User: A lysine on one of the target's helices sits between two antibody aspartates, with a phenylalanine against its side chain. The target is a bacterial HicA family toxin from a type II toxin-antitoxin system, and the binder is an antibody Fv.

Target: MKSYSSREVIKALQADGWYQVNVVGSHHQFKHPTKKGRVTVKHPDKDIPRKTLDSIERQSGLRFR

Starting binder: VH: EVQLVESGGGVVQPGGSLRLSCAASGFTDKFYRMSWIRQAPGKGLEWVSGINIFNGNTYYRDSVKGRFTISRDNSRKTLYLQMNSLRAEDTAVYYCARMDYGIGSPGGFDYWGQGTTVTVSS VL: DIVMTQTPLSLPVTPGEPASISCRSNQDLSFDGYNNFLEWYLQKPGQSPRLLIYKASNRYSGVPDRFSGSGAGTDFTLRISRVEAEDVGVYYCMQSLQQVRTFGQGTKVDIK

How do they meet?

Advisor: Every structure and outcome here comes from computation, with no laboratory measurement behind it. Numbering runs sequentially along each chain. Binder residues are marked heavy or light, and all others belong to the target.

That lysine, Lys11, forms salt bridges with heavy Asp29 and Asp100. Heavy Phe31 rests against it and against Tyr4, Glu8 and Ala12. Heavy CDR-H3 covers Ile10, Gln14, Ala15 and His43, while light CDR-L1 gathers around Tyr19. Each step is compared with the template, the best design so far.

User: Briefly, what do heavy N57K, Y101F and G102E do to binding?

Advisor: They are predicted to improve it, and all three enter the template. Heavy Gly102 offers only a backbone hydrogen bond to Gln14, whereas glutamate forms salt bridges with Arg7 and Lys11. Heavy Lys57 turns a faint contact with Asp16 into a salt bridge, though it lies near the like-charged Lys35. Heavy Phe101 keeps the tyrosine's packing on Gln14 and Ala15 and adds a backbone hydrogen bond to Gln14. Charge pairing probably contributes, but no mutation is tested alone.

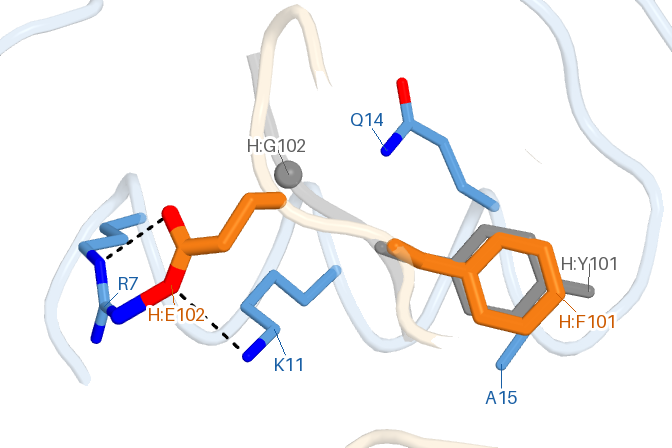
Heavy Y101F and G102E near Arg7, Lys11, Gln14 and Ala15, with old side chains gray, new ones orange and target residues blue. Dashes in these pictures mark polar contacts in a single prediction; the text follows the consensus of the predictions, so the two can differ.

User: With heavy F31W plus light F31Y and D32N, does the binder attach better?

Advisor: No, it is predicted to attach far less well. In the template, heavy Phe31 packs against the helix and Tyr4, light Phe31 against Tyr19, Lys31, His32 and Pro33, and light Asp32 against Val21. Tryptophan might crowd the helix, but the variant has no reliable pose to check.

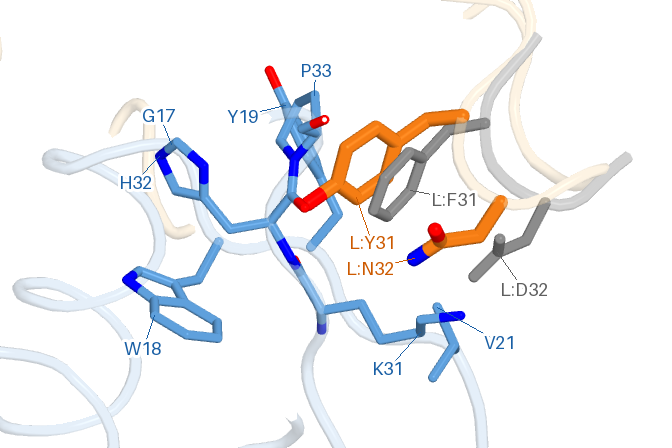
Light F31Y and D32N overlaid on the template's pose near Tyr19, Val21 and Pro33.

User: Do heavy K30L and E102Q with light D32L help or hurt?

Advisor: They hurt predicted binding. Heavy Gln102 makes a backbone hydrogen bond to Gln14 but loses both salt bridges, and heavy Phe101 loses its bond to Gln14. Heavy Leu30 removes a positive charge near Lys2, and light Leu32 touches Lys31 as well as Val21. Neutralizing the glutamate plausibly outweighs those gains.

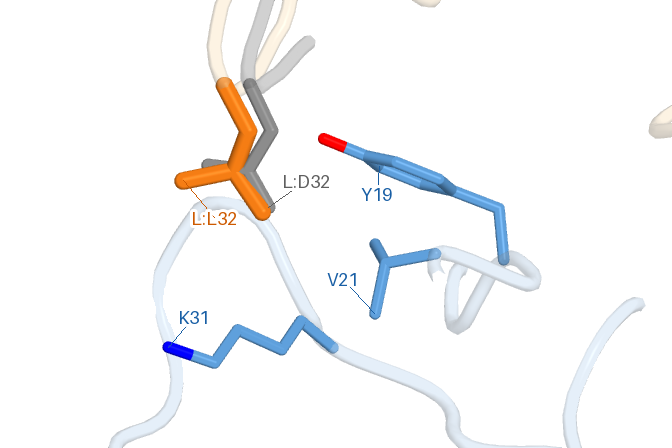
Light D32L beside Tyr19, Val21 and Lys31.

User: What is the effect of heavy F31Y, K57Y and F101W?

Advisor: They greatly impair predicted binding, leaving no dependable pose. The mutations remove the charge that pairs with Asp16 and enlarge two rings lying on the helix around Ala12 and Ala15. Any of these could be responsible.

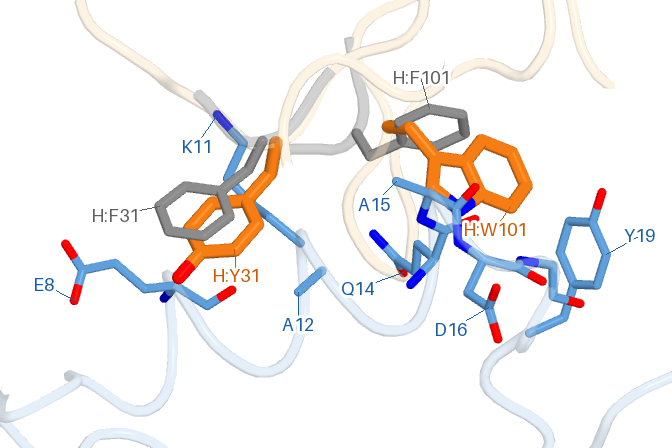
Heavy F31Y and F101W overlaid on the template's pose near Lys11, Ala12, Gln14 and Ala15.

User: Is attachment better after heavy N55T and I103V?

Advisor: Yes, it is predicted to be better, and both carry forward. Heavy Val103 packs on Ile10 and His43 as isoleucine does, with one carbon fewer. Heavy Asn55 grazes Asp16 and Leu62, and threonine grazes only Leu62. Heavy Glu102 gains a backbone hydrogen bond to Gln14, so the loop may settle more comfortably.

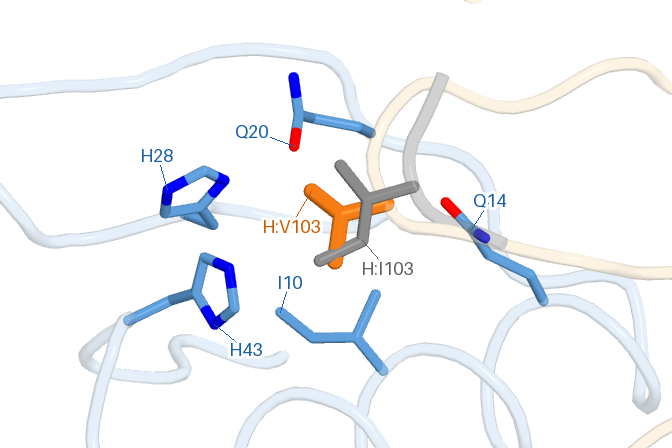
Heavy I103V near Ile10, Gln14 and His43.

User: Do heavy F31V, F101I and S105G help or hurt?

Advisor: They hurt badly in the prediction, and the pose becomes uncertain. Branched side chains may cover the helix less well than the two flat rings they replace. Heavy Ser105 only brushes Gln14, though glycine could loosen the loop.

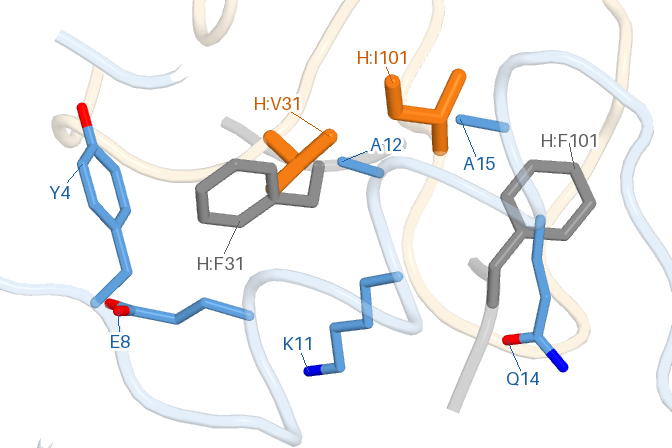
Heavy F31V and F101I near Tyr4, Lys11, Ala12 and Ala15.

User: What does heavy P106K do to binding?

Advisor: It has essentially no predicted effect, so the template stays. The proline has no steady contact, whereas lysine reaches Tyr19, and heavy Ser105 gains a backbone hydrogen bond to Gln14. Extra contacts do not necessarily make a better design.

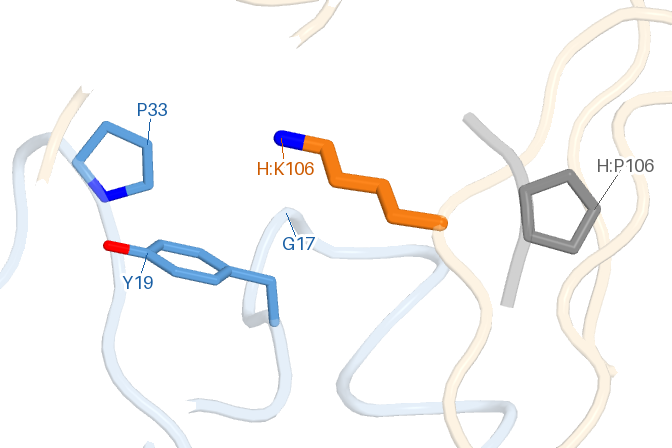
Heavy P106K near Tyr19 and Pro33, with the template overlaid on the new pose.

User: Does it attach better with heavy N52I and F54Y plus light F37L?

Advisor: No, the prediction is about as before, and none is kept. Heavy Ile52 still packs on Ala15 but cannot make asparagine's hydrogen bond to its backbone. Heavy Tyr54 keeps the packing on Ala12 and Phe64 and adds hydrogen bonds to Tyr4 and the Arg63 backbone. Light Leu37 retains contact with Tyr19. Gains and losses may cancel.

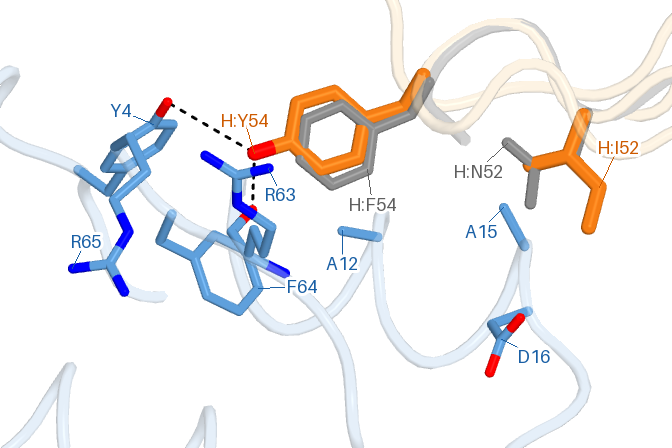
Heavy F54Y and N52I near Tyr4, Ala12, Ala15, Arg63 and Phe64.

User: Do heavy F31H with light D32Y and F37H help or hurt?

Advisor: They hurt predicted binding greatly, and no trustworthy pose emerges. Smaller, more polar histidines replace one phenylalanine on the helix and another on Tyr19, while light Asp32, also against Tyr19, becomes bulkier. Weaker nonpolar packing is one possible cause.

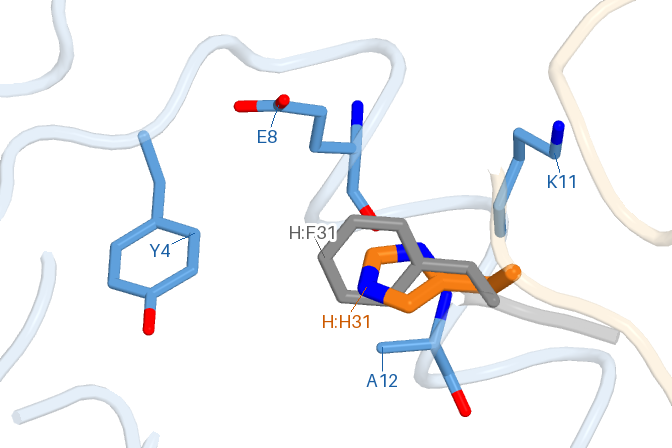
Heavy F31H overlaid on the template's pose near Tyr4, Glu8, Lys11 and Ala12.

User: How do heavy K30D and F101Y with light Y34D affect binding?

Advisor: Predicted binding is about the same, so the template stands. Heavy Asp30 removes the like-charge pairing with Lys2 but makes no steady contact, and light position 34 makes none before or after. Heavy Tyr101 only skims Lys11 and Gln14, losing phenylalanine's packing and backbone bond. Light Asp32 trades Tyr19 for a salt bridge with Lys31, which may help compensate.

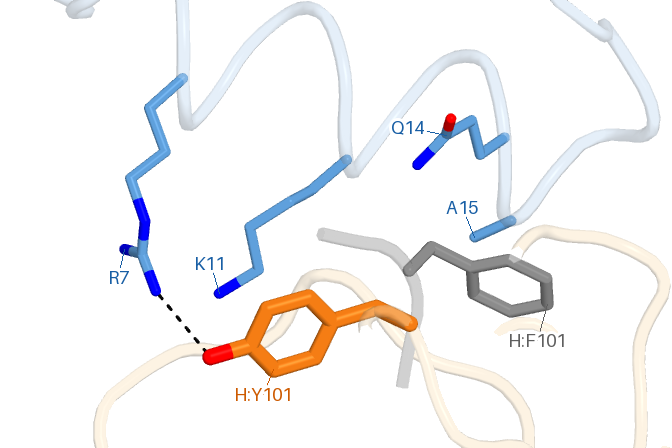
Heavy F101Y near Lys11, Gln14 and Ala15.

User: Does it attach better after heavy E102L and light S96T?

Advisor: No, it is predicted to attach far less well, with no reliable pose. Light Ser96 has no steady contact, so suspicion falls on heavy Leu102, which puts a hydrocarbon where glutamate pairs with Arg7 and Lys11.

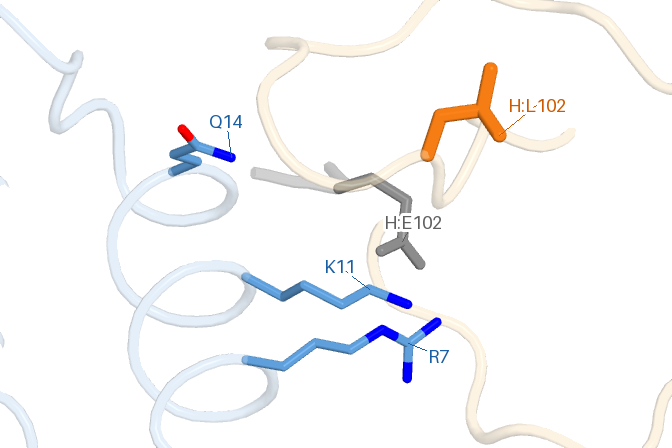
Heavy E102L overlaid on the template's pose near Arg7, Lys11 and Gln14.

User: Do heavy F31V and F101L with light F37T help or hurt?

Advisor: They hurt predicted binding severely, and the pose is unresolved. Three rings go at once, two from the helix and one from Tyr19. The smaller replacements probably leave too little packing surface.

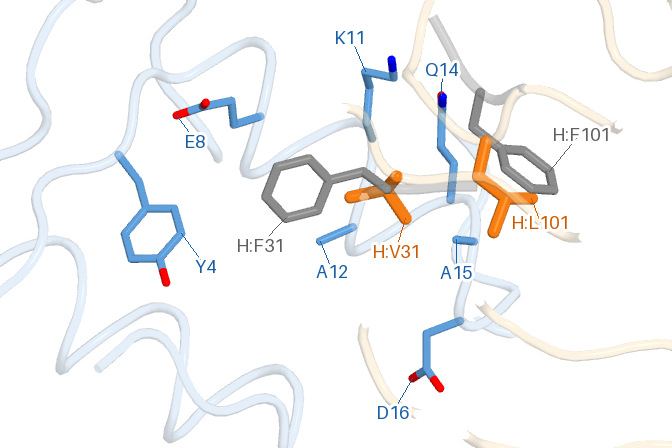
Heavy F31V and F101L overlaid on the template's pose near Tyr4, Lys11, Ala12 and Ala15.

User: What do light D32T, S96D and Q99K do to binding?

Advisor: They are predicted to impair it greatly. Light Thr32 only grazes Tyr19 and Val21, where aspartate packs on Tyr19. Light Lys99 loses glutamine's faint contacts with Asp16 and Gly17, and light position 96 still has no steady contact. Heavy Phe101 also loses its bond to Gln14, and heavy Glu102 its salt bridge to Lys11, suggesting that the disturbance spreads between chains.

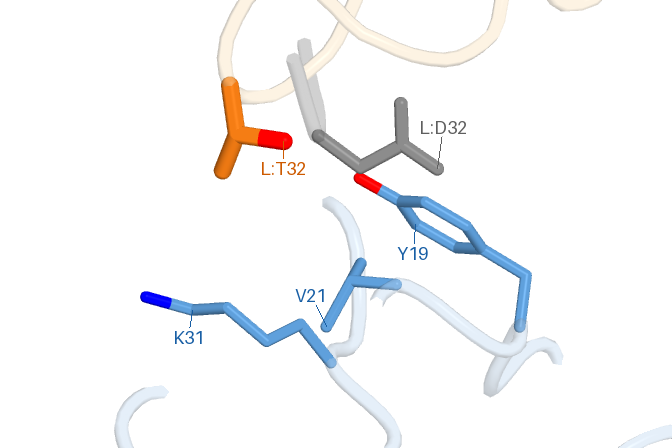
Light D32T near Tyr19, Val21 and Lys31, with the template overlaid on the new pose.

User: Is attachment better with heavy V103T and G104Y plus light L97D?

Advisor: No, it is predicted to be far worse, and the pose is unreliable. Threonine brings a hydroxyl to the packing on Ile10 and His43, and tyrosine adds bulk where glycine brushes Gln14. Light Leu97 has no steady contact, but a charge there might disturb nearby loops. The causes cannot be separated.

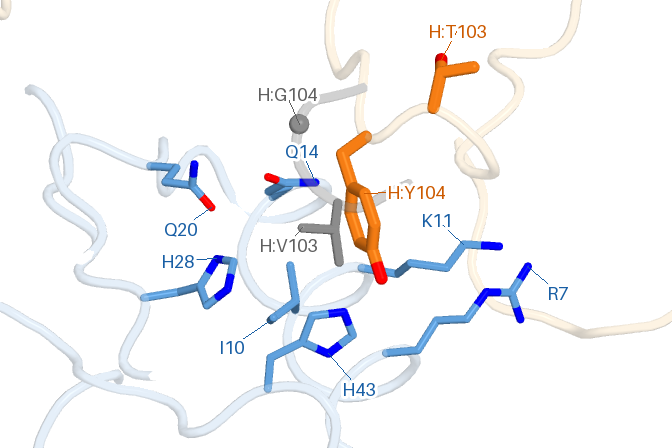
Heavy V103T and G104Y overlaid on the template's pose near Ile10, Gln14 and His43.

User: Do heavy F31L and E102W with light F37I help or hurt?

Advisor: They hurt greatly in the prediction, which finds no dependable pose. Tryptophan cannot replace the salt bridges to Arg7 and Lys11, and the other mutations remove rings from the helix and Tyr19. Both kinds of loss could matter.

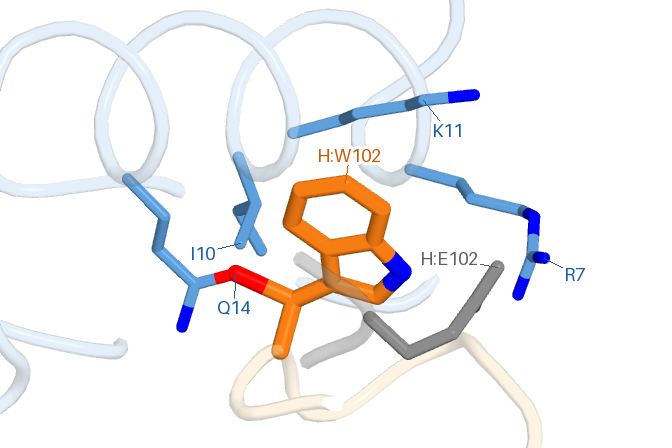
Heavy E102W near Arg7, Ile10, Lys11 and Gln14.

User: And light F31R, what does it do to binding?

Advisor: It improves predicted binding and enters the template. Here light Phe31 packs on His32 and Pro33, whereas arginine packs on Tyr19 and Pro33, and light Asp32 loses contact with Tyr19. This gain belongs to a single mutation. No salt bridge appears, so the long, flexible side chain may simply fit better.

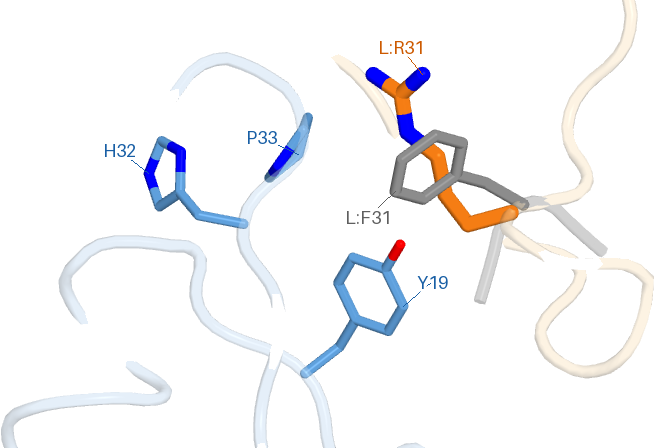
Light F31R beside Tyr19, His32 and Pro33.

User: Does it attach better after heavy S105I with light R31M and Y34D?

Advisor: Yes, it is predicted to attach better, and all three are kept. Light Met31 preserves the packing on Tyr19 and Pro33, suggesting that positive charge is unnecessary there. Heavy Ile105 only grazes Gln14, where serine makes a backbone hydrogen bond, and light position 34 still has no steady contact. These contacts do not explain the gain.

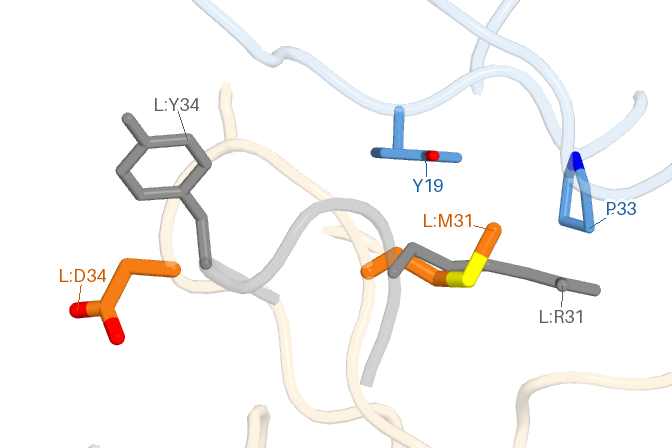
Light R31M and Y34D, shown with Tyr19 and Pro33.

User: Which design is best overall?

Advisor: That last template, which has a confidently modelled interface and is predicted to bind far better than the start. It carries heavy N55T, N57K, Y101F, G102E, I103V and S105I, plus light F31M and Y34D.

Final binder: VH: EVQLVESGGGVVQPGGSLRLSCAASGFTDKFYRMSWIRQAPGKGLEWVSGINIFTGKTYYRDSVKGRFTISRDNSRKTLYLQMNSLRAEDTAVYYCARMDFEVGIPGGFDYWGQGTTVTVSS VL: DIVMTQTPLSLPVTPGEPASISCRSNQDLSMDGDNNFLEWYLQKPGQSPRLLIYKASNRYSGVPDRFSGSGAGTDFTLRISRVEAEDVGVYYCMQSLQQVRTFGQGTKVDIK

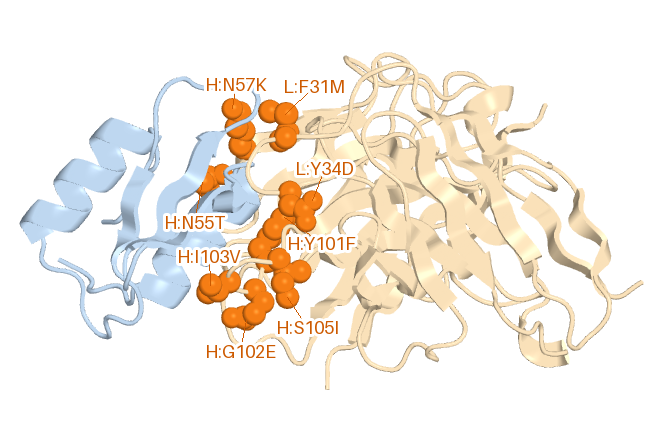
The whole final complex, with the target pale blue, the binder pale orange and side chains that differ from the start as orange spheres.

User: What does this target want from a binder?

Advisor: The predictions favor acidic side chains facing the basic helix: heavy Asp29 and Asp100 at Lys11, and heavy Glu102 bridging Arg7 and Lys11. Around them, they favor phenylalanines at heavy 31, 54 and 101, although tyrosine is tolerated at the latter two in combination with other mutations. Heavy Val103 supplies a small nonpolar contact with Ile10 and His43, while the CDR-H3 backbone hydrogen-bonds to Gln14.

On the light chain, they favor a long, flexible side chain at 31 against Tyr19 and Pro33. Light Asn35 and Phe37 also cover Tyr19, light Asp32 pairs with Lys31, and light Gln99 bonds to the Asp16 backbone.

They argue against replacing heavy Phe31, removing the charge of heavy Glu102, or stripping several rings at once. Every such variant fares worse, though each includes other mutations, so the blame on any one position remains an inference.